# Tuning an antibody against cold shock protein CspA

Our target is cold shock protein CspA from Rhodobacterales: MPSGTVKWFNTTKGYGFIEPDEGGKDVFVHISQVERSGLTGLSDNMKVGYELTEGRDGRQMAGDIRPL

Our starting binder is an antibody Fv: VH: QVQLLESGGKLVKPGGSLRLSCAASGFTFSDYGMIWIRQAPGKGLEWISYINPILGKAIYADSLMGRFTISRDNAKNSLYLQMNSLRTEDTAVYYCARPDVGPDPDTDEVINYLHWGQGTLVTVSS VL: DIVMTQSPLSLPVTPGEPASISCRSSQSLLDRYGNQDLEWYLQKPGQSPQLLIYLASNRFSGVPDRFSGSGSGTDFTLKISRVEAEDAGVYYCMQNLQIPYTFGGGTKVEIK

This is the structural model for those sequences.
Amino acid sequence: MPSGTVKWFNTTKGYGFIEPDEGGKDVFVHISQVERSGLTGLSDNMKVGYELTEGRDGRQMAGDIRPL
Amino acid sequence: QVQLLESGGKLVKPGGSLRLSCAASGFTFSDYGMIWIRQAPGKGLEWISYINPILGKAIYADSLMGRFTISRDNAKNSLYLQMNSLRTEDTAVYYCARPDVGPDPDTDEVINYLHWGQGTLVTVSS
Amino acid sequence: DIVMTQSPLSLPVTPGEPASISCRSSQSLLDRYGNQDLEWYLQKPGQSPQLLIYLASNRFSGVPDRFSGSGSGTDFTLKISRVEAEDAGVYYCMQNLQIPYTFGGGTKVEIK
Repeated sequence: MPSGTVKWFNTTKGYGFIEPDEGGKDVFVHISQVERSGLTGLSDNMKVGYELTEGRDGRQMAGDIRPL
Repeated sequence: QVQLLESGGKLVKPGGSLRLSCAASGFTFSDYGMIWIRQAPGKGLEWISYINPILGKAIYADSLMGRFTISRDNAKNSLYLQMNSLRTEDTAVYYCARPDVGPDPDTDEVINYLHWGQGTLVTVSS
Repeated sequence: DIVMTQSPLSLPVTPGEPASISCRSSQSLLDRYGNQDLEWYLQKPGQSPQLLIYLASNRFSGVPDRFSGSGSGTDFTLKISRVEAEDAGVYYCMQNLQIPYTFGGGTKVEIK
């Protein structure tokens, strides 16, 4: 199960990034996925579990986000 | 093909109210935040309001002084702007816009730009 | 709010000649990802603004290569290498680093 730490998230711009616990590239997260997960936003340094999904541009992004 | 079509602009007297609509098609509406922007005749562009995709948290320009309310109905693919206590300086073409934010698979940049509607004219005059 | 300042306000241009428009912001538009959050729009009479350039230098799909954007930080430039009659209109820069998004005052390009 993928997990990581929110690097930053800007609610008004509508996106942010998660630093994966396993290393590799930061994972893009969009406000729509955060809201579909029942959250109003993410805080810097918040620990989260997530699922990798494919965005509309073909790059992987985070969905199904769960605070840990 | 992304399409945004505003409607509801008309002549209204000062102190009146008006509700604008924006019909969205060609994309999954609930995946995007939405924006209203206006342009007074012969003037520049002014950002008015933003609303989140799902939970509907709204943000407004301070210049509106609490007179406008943005809302959305994701089941109807529609964005709204309720305008109250209208003033002559609210005379403008009102545009809805969709932010497109996401990773670009062909570059190392984030896509970050607006898709604009056609606009609807609101005239506030005695 | 981030203040955007455009110059010149009016730019008469002979067809086939270059044009250059300046946009300055009251603070850096560099985002956390290293991108410059600046866009350029053209508004032709009676039309909505049309995107030309995003992220300061990326041409939007279908925009002719005679349009180019450059700059970083607080200073940005839109260049038209050879102005054509269809390029007439009002050009705006816009920052989308932070809400409220704000626009320059516009540059009216007129074909002489």

The site centers on aromatic residues in the target's strands: Trp8, Tyr15, Phe17, Phe28 and His30. Around them lie Lys13, Asp44 and Arg56 in loops, Arg59 in a strand, and a helical stretch carrying Glu35 and Arg36.

Antibody residues are labeled HC for heavy chain or LC for light chain, and unlabeled residues belong to the target. Numbering runs sequentially along each chain. Every structure and every effect on binding comes from computation, not experiment. We compare each trial with the baseline, the best design so far.

## 1. HC I59V + HC V101R

HC Ile59, in CDR-H2, rests against Thr12. HC Val101, in CDR-H3, sits on Tyr15 and Phe28 and makes a backbone hydrogen bond to Arg56.

The pair is predicted to be severely damaging. The model cannot place the antibody reliably, so we have no new contacts to read. A long, charged arginine may fit poorly among those rings, though either mutation could contribute.

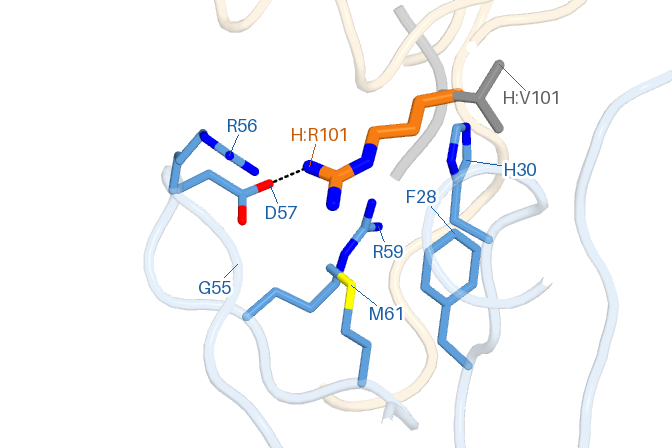
HC V101R near Phe28, His30 and Arg56, with the old side chain gray, the new one orange and target residues blue. Only one of the repeated predictions is pictured each time, with dashes for its possible hydrogen bonds; the text counts only contacts that most of the models share.

## 2. HC E109Y + LC N96D

HC Glu109, in CDR-H3, has no stable contact with the target, and LC Asn96, in CDR-L3, only grazes Lys13.

This design is predicted to bind worse. The tyrosine finds no steady partner, and the aspartate forms no salt bridge with Lys13 despite its complementary charge. The contacts leave the loss unexplained.

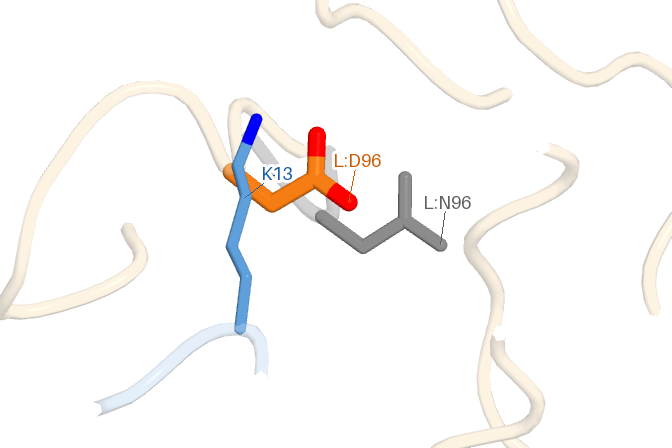
LC N96D beside Lys13.

## 3. HC P103Y + LC Y33R

HC Pro103, in CDR-H3, lies against Phe28 and Arg59. LC Tyr33, in CDR-L1, touches Phe17.

Together, the mutations are predicted to be advantageous, and both enter the baseline. HC Tyr103 spans Phe17 and Phe28, LC Arg33 reaches Trp8 as well as Phe17, and HC Asp104 gains a salt bridge to Arg59. Exposed rings make good partners for other rings and for cations, so fuller coverage of the aromatic patch plausibly helps. We cannot divide the credit.

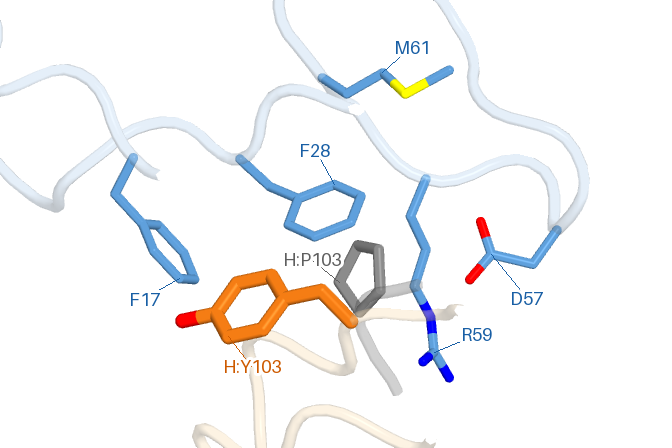
HC P103Y with Phe17, Phe28 and Arg59.

## 4. LC R32F

In the baseline, LC Arg32 of CDR-L1 lies on Trp8 and forms a salt bridge with Asp44.

With phenylalanine, the antibody is predicted to bind worse. The ring touches Lys7 and Trp8 but cannot pair with Asp44. Elsewhere, HC Tyr50 gains contact with Thr11 and Thr12, while LC Arg33 leaves Trp8 and contacts with Ser32 and Arg36 are lost. Arginine probably suits this spot because it serves both a ring and an acid.

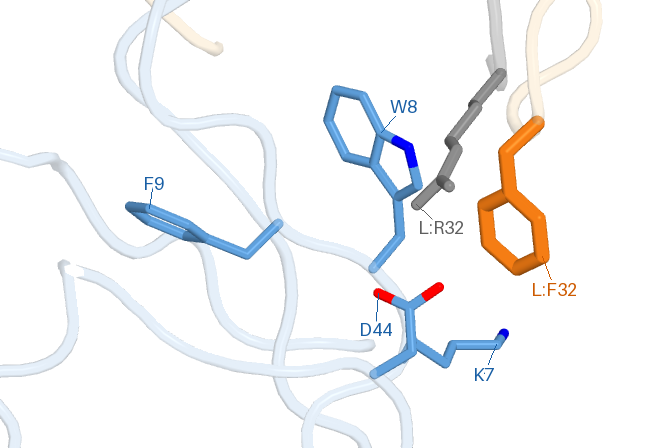
LC R32F among Lys7, Trp8 and Asp44.

## 5. HC N52S + HC D104N

HC Asn52, in CDR-H2, presses against Glu35 and hydrogen bonds to it. HC Asp104, in CDR-H3, has its salt bridge with Arg59.

The prediction is better binding, so we carry both forward. The smaller serine keeps the hydrogen bond, the neutral asparagine still leans on Arg59, and LC Arg32 gains a hydrogen bond to the Lys7 backbone. The Arg59 salt bridge appears dispensable, perhaps because exposed ion pairs barely repay the cost of shedding water. Neither mutation is tested alone.

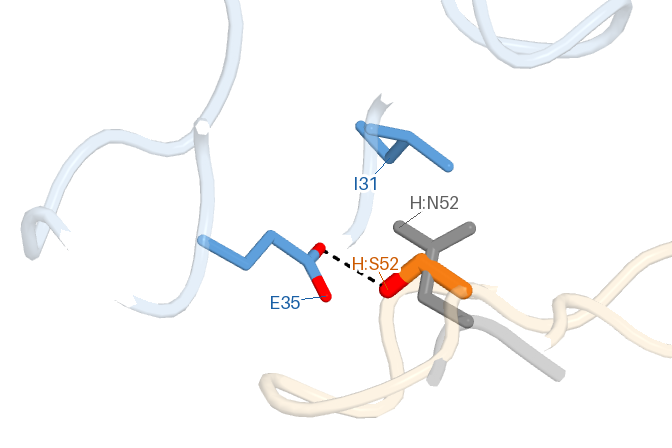
HC N52S next to Ile31 and Glu35.

## 6. HC Y103S + LC D31A

HC Tyr103 covers Phe17 and Phe28, while LC Asp31, in CDR-L1, pairs with Lys13.

These mutations are predicted to be damaging. Serine reaches Phe28 but not Phe17, and alanine has no lasting contact. HC Asn104 also leaves Arg59, and the bond to the Lys7 backbone disappears. Reduced aromatic coverage and the missing salt bridge are both plausible causes.

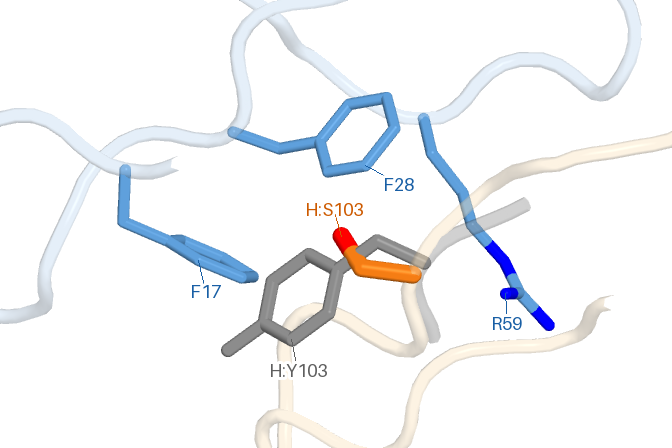
HC Y103S with Phe17, Phe28 and Arg59.

## 7. LC R33K

LC Arg33 lies across Trp8 and Phe17 and, in this baseline, forms a salt bridge with Asp26.

Lysine is predicted to bind better and joins the baseline. It keeps both rings but gives up Asp26, and LC Arg32 loses its bond to the Lys7 backbone. The gain belongs to this mutation, yet the contacts do not explain it. A slimmer cation may simply settle more comfortably against the rings.

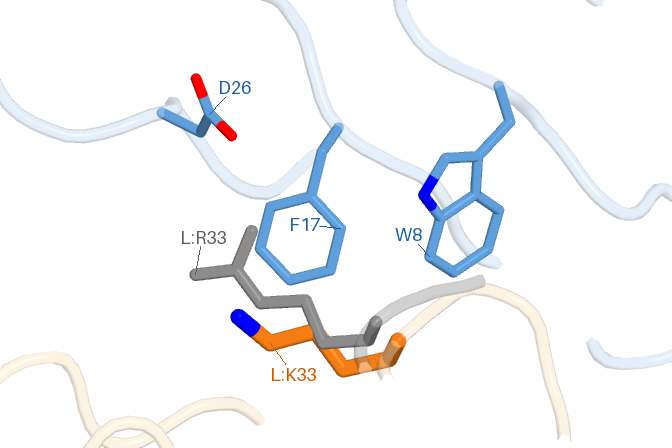
LC R33K with Trp8, Phe17 and Asp26.

## 8. HC K57R + LC R32I

HC Lys57, in CDR-H2, rests on Thr40. LC Arg32 engages Trp8 and Asp44.

Here the antibody is predicted to bind worse. HC Arg57 hydrogen bonds to the Thr40 backbone, while LC Ile32 keeps Trp8 and loses Asp44. That echoes trial 4 and suggests the salt bridge matters, although the heavy chain mutation may share the blame.

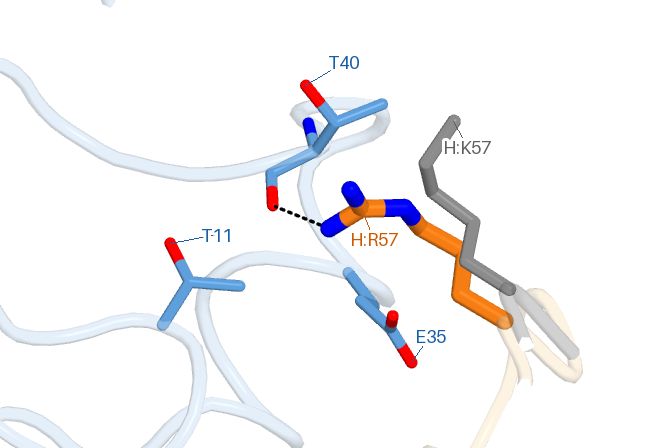
HC K57R near Thr11, Glu35 and Thr40.

## 9. HC V101P

HC Val101 now nestles against Tyr15, Phe28 and His30, with its backbone bonded to Arg56.

Proline is predicted to be damaging. It preserves the backbone bond and the Tyr15 contact, but touches Gly14 in place of Phe28 and His30. Valine's branched shape probably fills the space among the rings in a way that proline cannot.

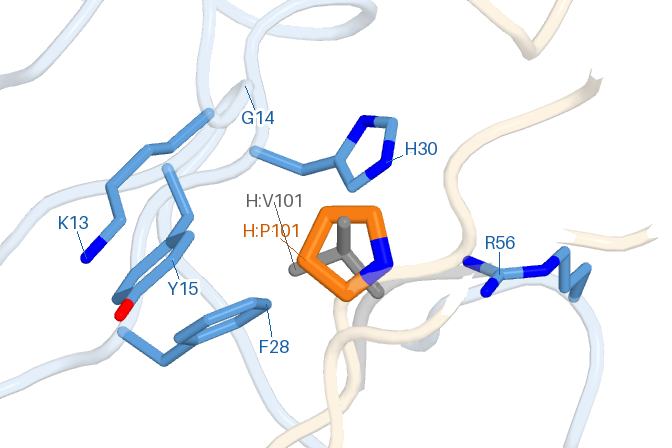
HC V101P among Gly14, Tyr15, Phe28, His30 and Arg56.

## 10. HC K57H + LC R32Y

We return to HC Lys57, on Thr40, and LC Arg32, on Trp8 and Asp44.

Worse binding is predicted for this pair. Histidine makes no stable contact, and tyrosine lies on Trp8 and Phe17 without the Asp44 bridge. LC Lys33 loses Trp8 and LC Asp31 loses Lys13, despite new contacts from HC Ile59 to Thr12 and LC Asn96 to Lys13. The tyrosine may be competing with its lysine neighbor for the same rings.

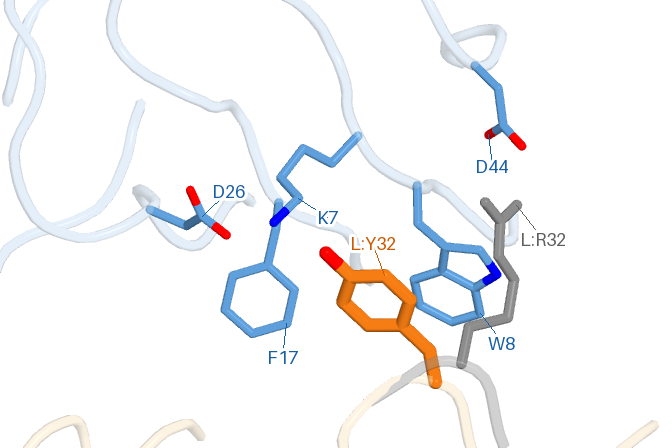
LC R32Y with Trp8, Phe17 and Asp44.

## 11. HC V101H + LC D31Y

HC Val101 sits among Tyr15, Phe28 and His30, and LC Asp31 holds its salt bridge to Lys13.

The design is predicted to bind far worse. Histidine keeps Tyr15, His30 and the Arg56 bond and adds a hydrogen bond to the Lys13 backbone, but loses Phe28. Tyrosine trades the salt bridge for packing on Trp8 and Lys13, and LC Lys33 comes off Trp8. Losing Phe28 recalls the proline result, though both bulkier residues could be disruptive.

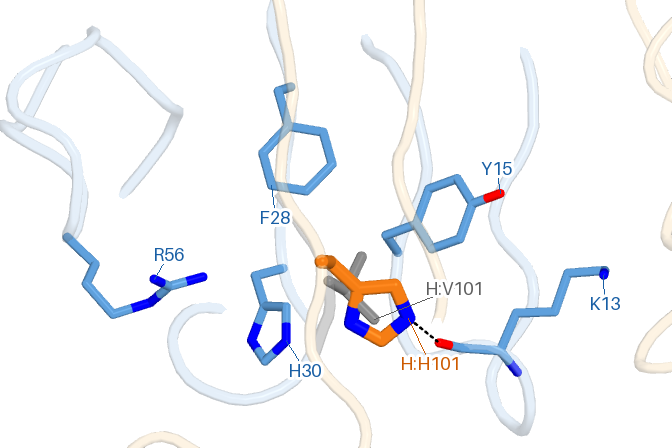
HC V101H with Lys13, Tyr15, Phe28 and His30.

## 12. HC Y50K + HC D100E

HC Tyr50, in CDR-H2, brushes Thr11, Thr12 and Ile31. HC Asp100, in CDR-H3, forms a salt bridge with Arg56.

The mutations are predicted to be tolerated, leaving the baseline in place. Lysine hydrogen bonds to the Thr12 backbone, while the longer glutamate hardly meets Arg56. A gain may offset a loss, or neither interaction may count for much.

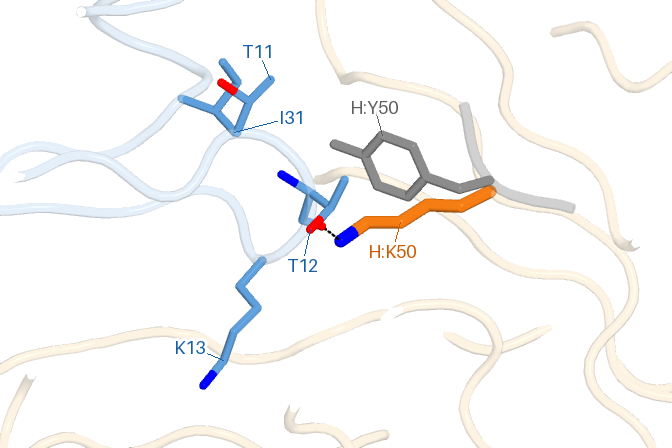
HC Y50K near Thr11, Thr12 and Ile31.

## 13. LC D31G + LC Y101E

LC Asp31 pairs with Lys13, and LC Tyr101, in CDR-L3, lightly touches Thr12 and Lys13.

Predicted binding is about the same, and we keep the baseline. Glycine has no steady contact and LC Asp37 also loses its bridge to Lys13, but LC Glu101 forms a new one and LC Asn96 adds a hydrogen bond. HC Val101 slips off His30. Lys13 seems able to accept an acidic partner from either light chain loop.

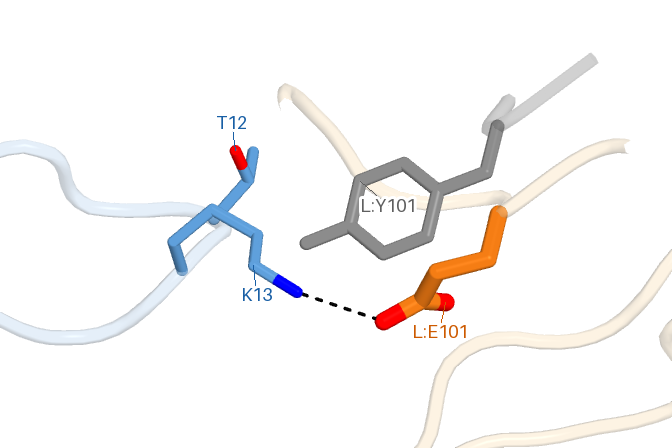
LC Y101E with Thr12 and Lys13.

## 14. HC L55E

HC Leu55, in CDR-H2, lies against Glu35 and Thr40 and makes a backbone hydrogen bond to Glu35.

Glutamate is predicted to bind worse. The Glu35 contacts survive, but Thr40 is lost. The likely cost is less nonpolar packing, together with a negative charge placed beside the target's own acid.

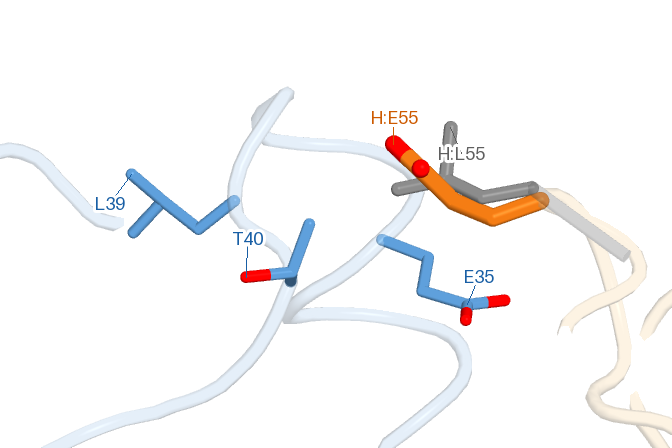
HC L55E near Glu35, Leu39 and Thr40.

## 15. HC G102N + LC N96P

HC Gly102, in CDR-H3, just skims Phe28, and LC Asn96 does the same at Lys13.

This combination is predicted to be damaging. Asparagine makes no stable contact, and proline remains marginal to Lys13. Meanwhile, HC Lys57 loses Thr40 and LC Asp31 loses Lys13. Removing a glycine and adding a proline both restrict the backbone, so altered loop shape is a reasonable guess.

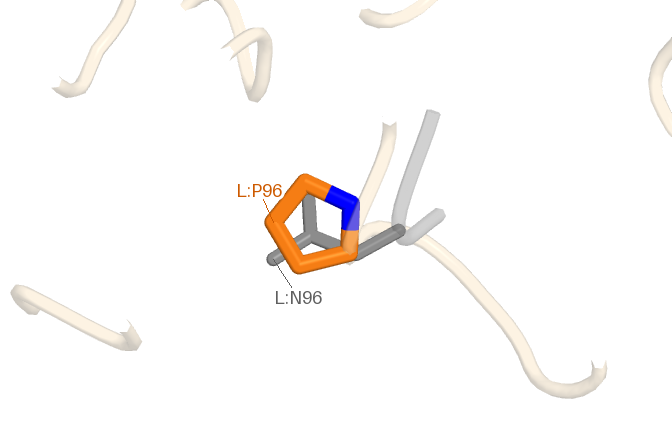
LC N96P, with no target residue close enough to draw.

## 16. LC I99L

LC Ile99, in CDR-L3, rests against Thr12.

Leucine is predicted to be tolerated, with no gain over the baseline. It makes the same contact, which suggests that this spot is indifferent to where the side chain branches.

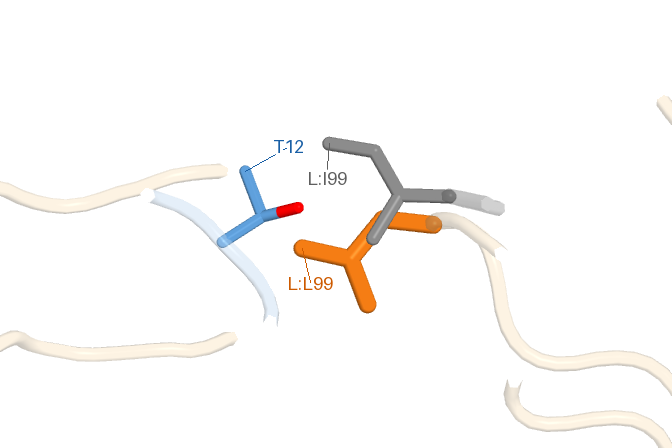
LC I99L against Thr12.

## 17. HC S30Q

HC Ser30, in CDR-H1, hydrogen bonds to Arg36.

Predicted binding hardly moves, and serine stays. Glutamine only brushes Arg36, and contacts fade between HC Lys57 and Thr40, HC Val101 and His30, and HC Val110 and Phe17. The hydrogen bond may be expendable because HC Asp31 still pairs with Arg36.

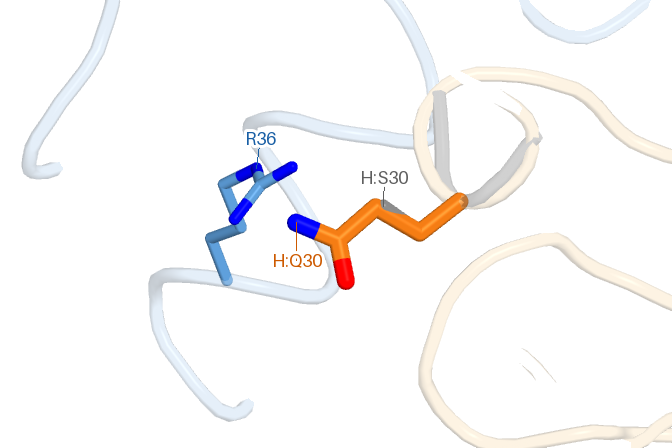
HC S30Q beside Arg36.

## 18. HC Y50D + LC D37E

HC Tyr50 sits loosely by Thr11, Thr12 and Ile31. LC Asp37, in CDR-L1, forms a salt bridge with Lys13.

The pair is predicted to be neutral and is not kept. Aspartate only grazes Thr12, and glutamate preserves the bridge. New backbone hydrogen bonds link HC Asp31 to Arg56 and LC Asn96 to Lys13, while LC Asp31 loses Lys13, LC Lys33 loses Trp8 and HC Lys57 loses Thr40. These shifts may roughly cancel.

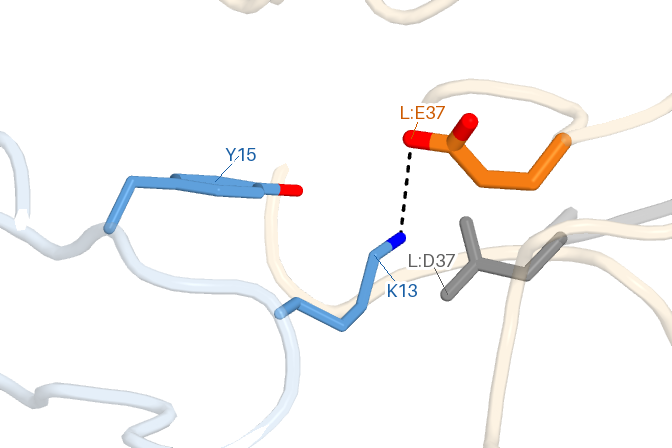
LC D37E with Lys13 and Tyr15.

## What this target wants from a binder

The best design comes from trial 7 and carries HC N52S + HC P103Y + HC D104N + LC Y33K. It has a confidently modelled interface and is predicted to bind far better than the start.

Its sequence is: VH: QVQLLESGGKLVKPGGSLRLSCAASGFTFSDYGMIWIRQAPGKGLEWISYISPILGKAIYADSLMGRFTISRDNAKNSLYLQMNSLRTEDTAVYYCARPDVGYNPDTDEVINYLHWGQGTLVTVSS VL: DIVMTQSPLSLPVTPGEPASISCRSSQSLLDRKGNQDLEWYLQKPGQSPQLLIYLASNRFSGVPDRFSGSGSGTDFTLKISRVEAEDAGVYYCMQNLQIPYTFGGGTKVEIK

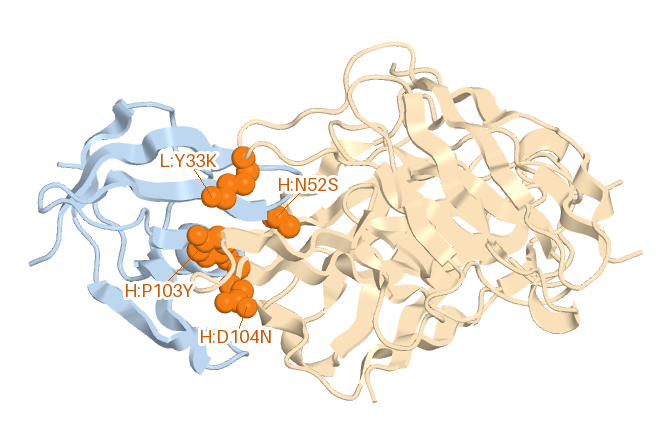
The final complex, with the target pale blue, the antibody pale orange and side chains that differ from the start as orange spheres.

Above all, the predictions favor well-fitted coverage of the aromatic patch. That means a compact, branched valine at HC 101 against Tyr15 and Phe28, and a tyrosine at HC 103 across Phe17 and Phe28, though the tyrosine is never tested alone. On the Trp8 side they favor cations: lysine over arginine at LC 33, and arginine at LC 32, where it also reaches Asp44.

Around the patch, they favor nonpolar leucine at HC 55 against Glu35 and Thr40, and an acid within reach of Lys13, supplied here by LC Asp31 and LC Asp37. The best design also has a small hydrogen bond donor at HC 52 and a neutral amide at HC 104. Its HC Asp31 and HC Asp100 pair with Arg36 and Arg56. HC 30, HC 50 and LC 99 appear more forgiving.

The predictions argue against proline or bulky polar residues at HC 101, uncharged replacements at LC 32, and an acid at HC 55. They also caution against chasing every salt bridge, since those to Arg59 and Asp26 both vanish as predicted binding improves.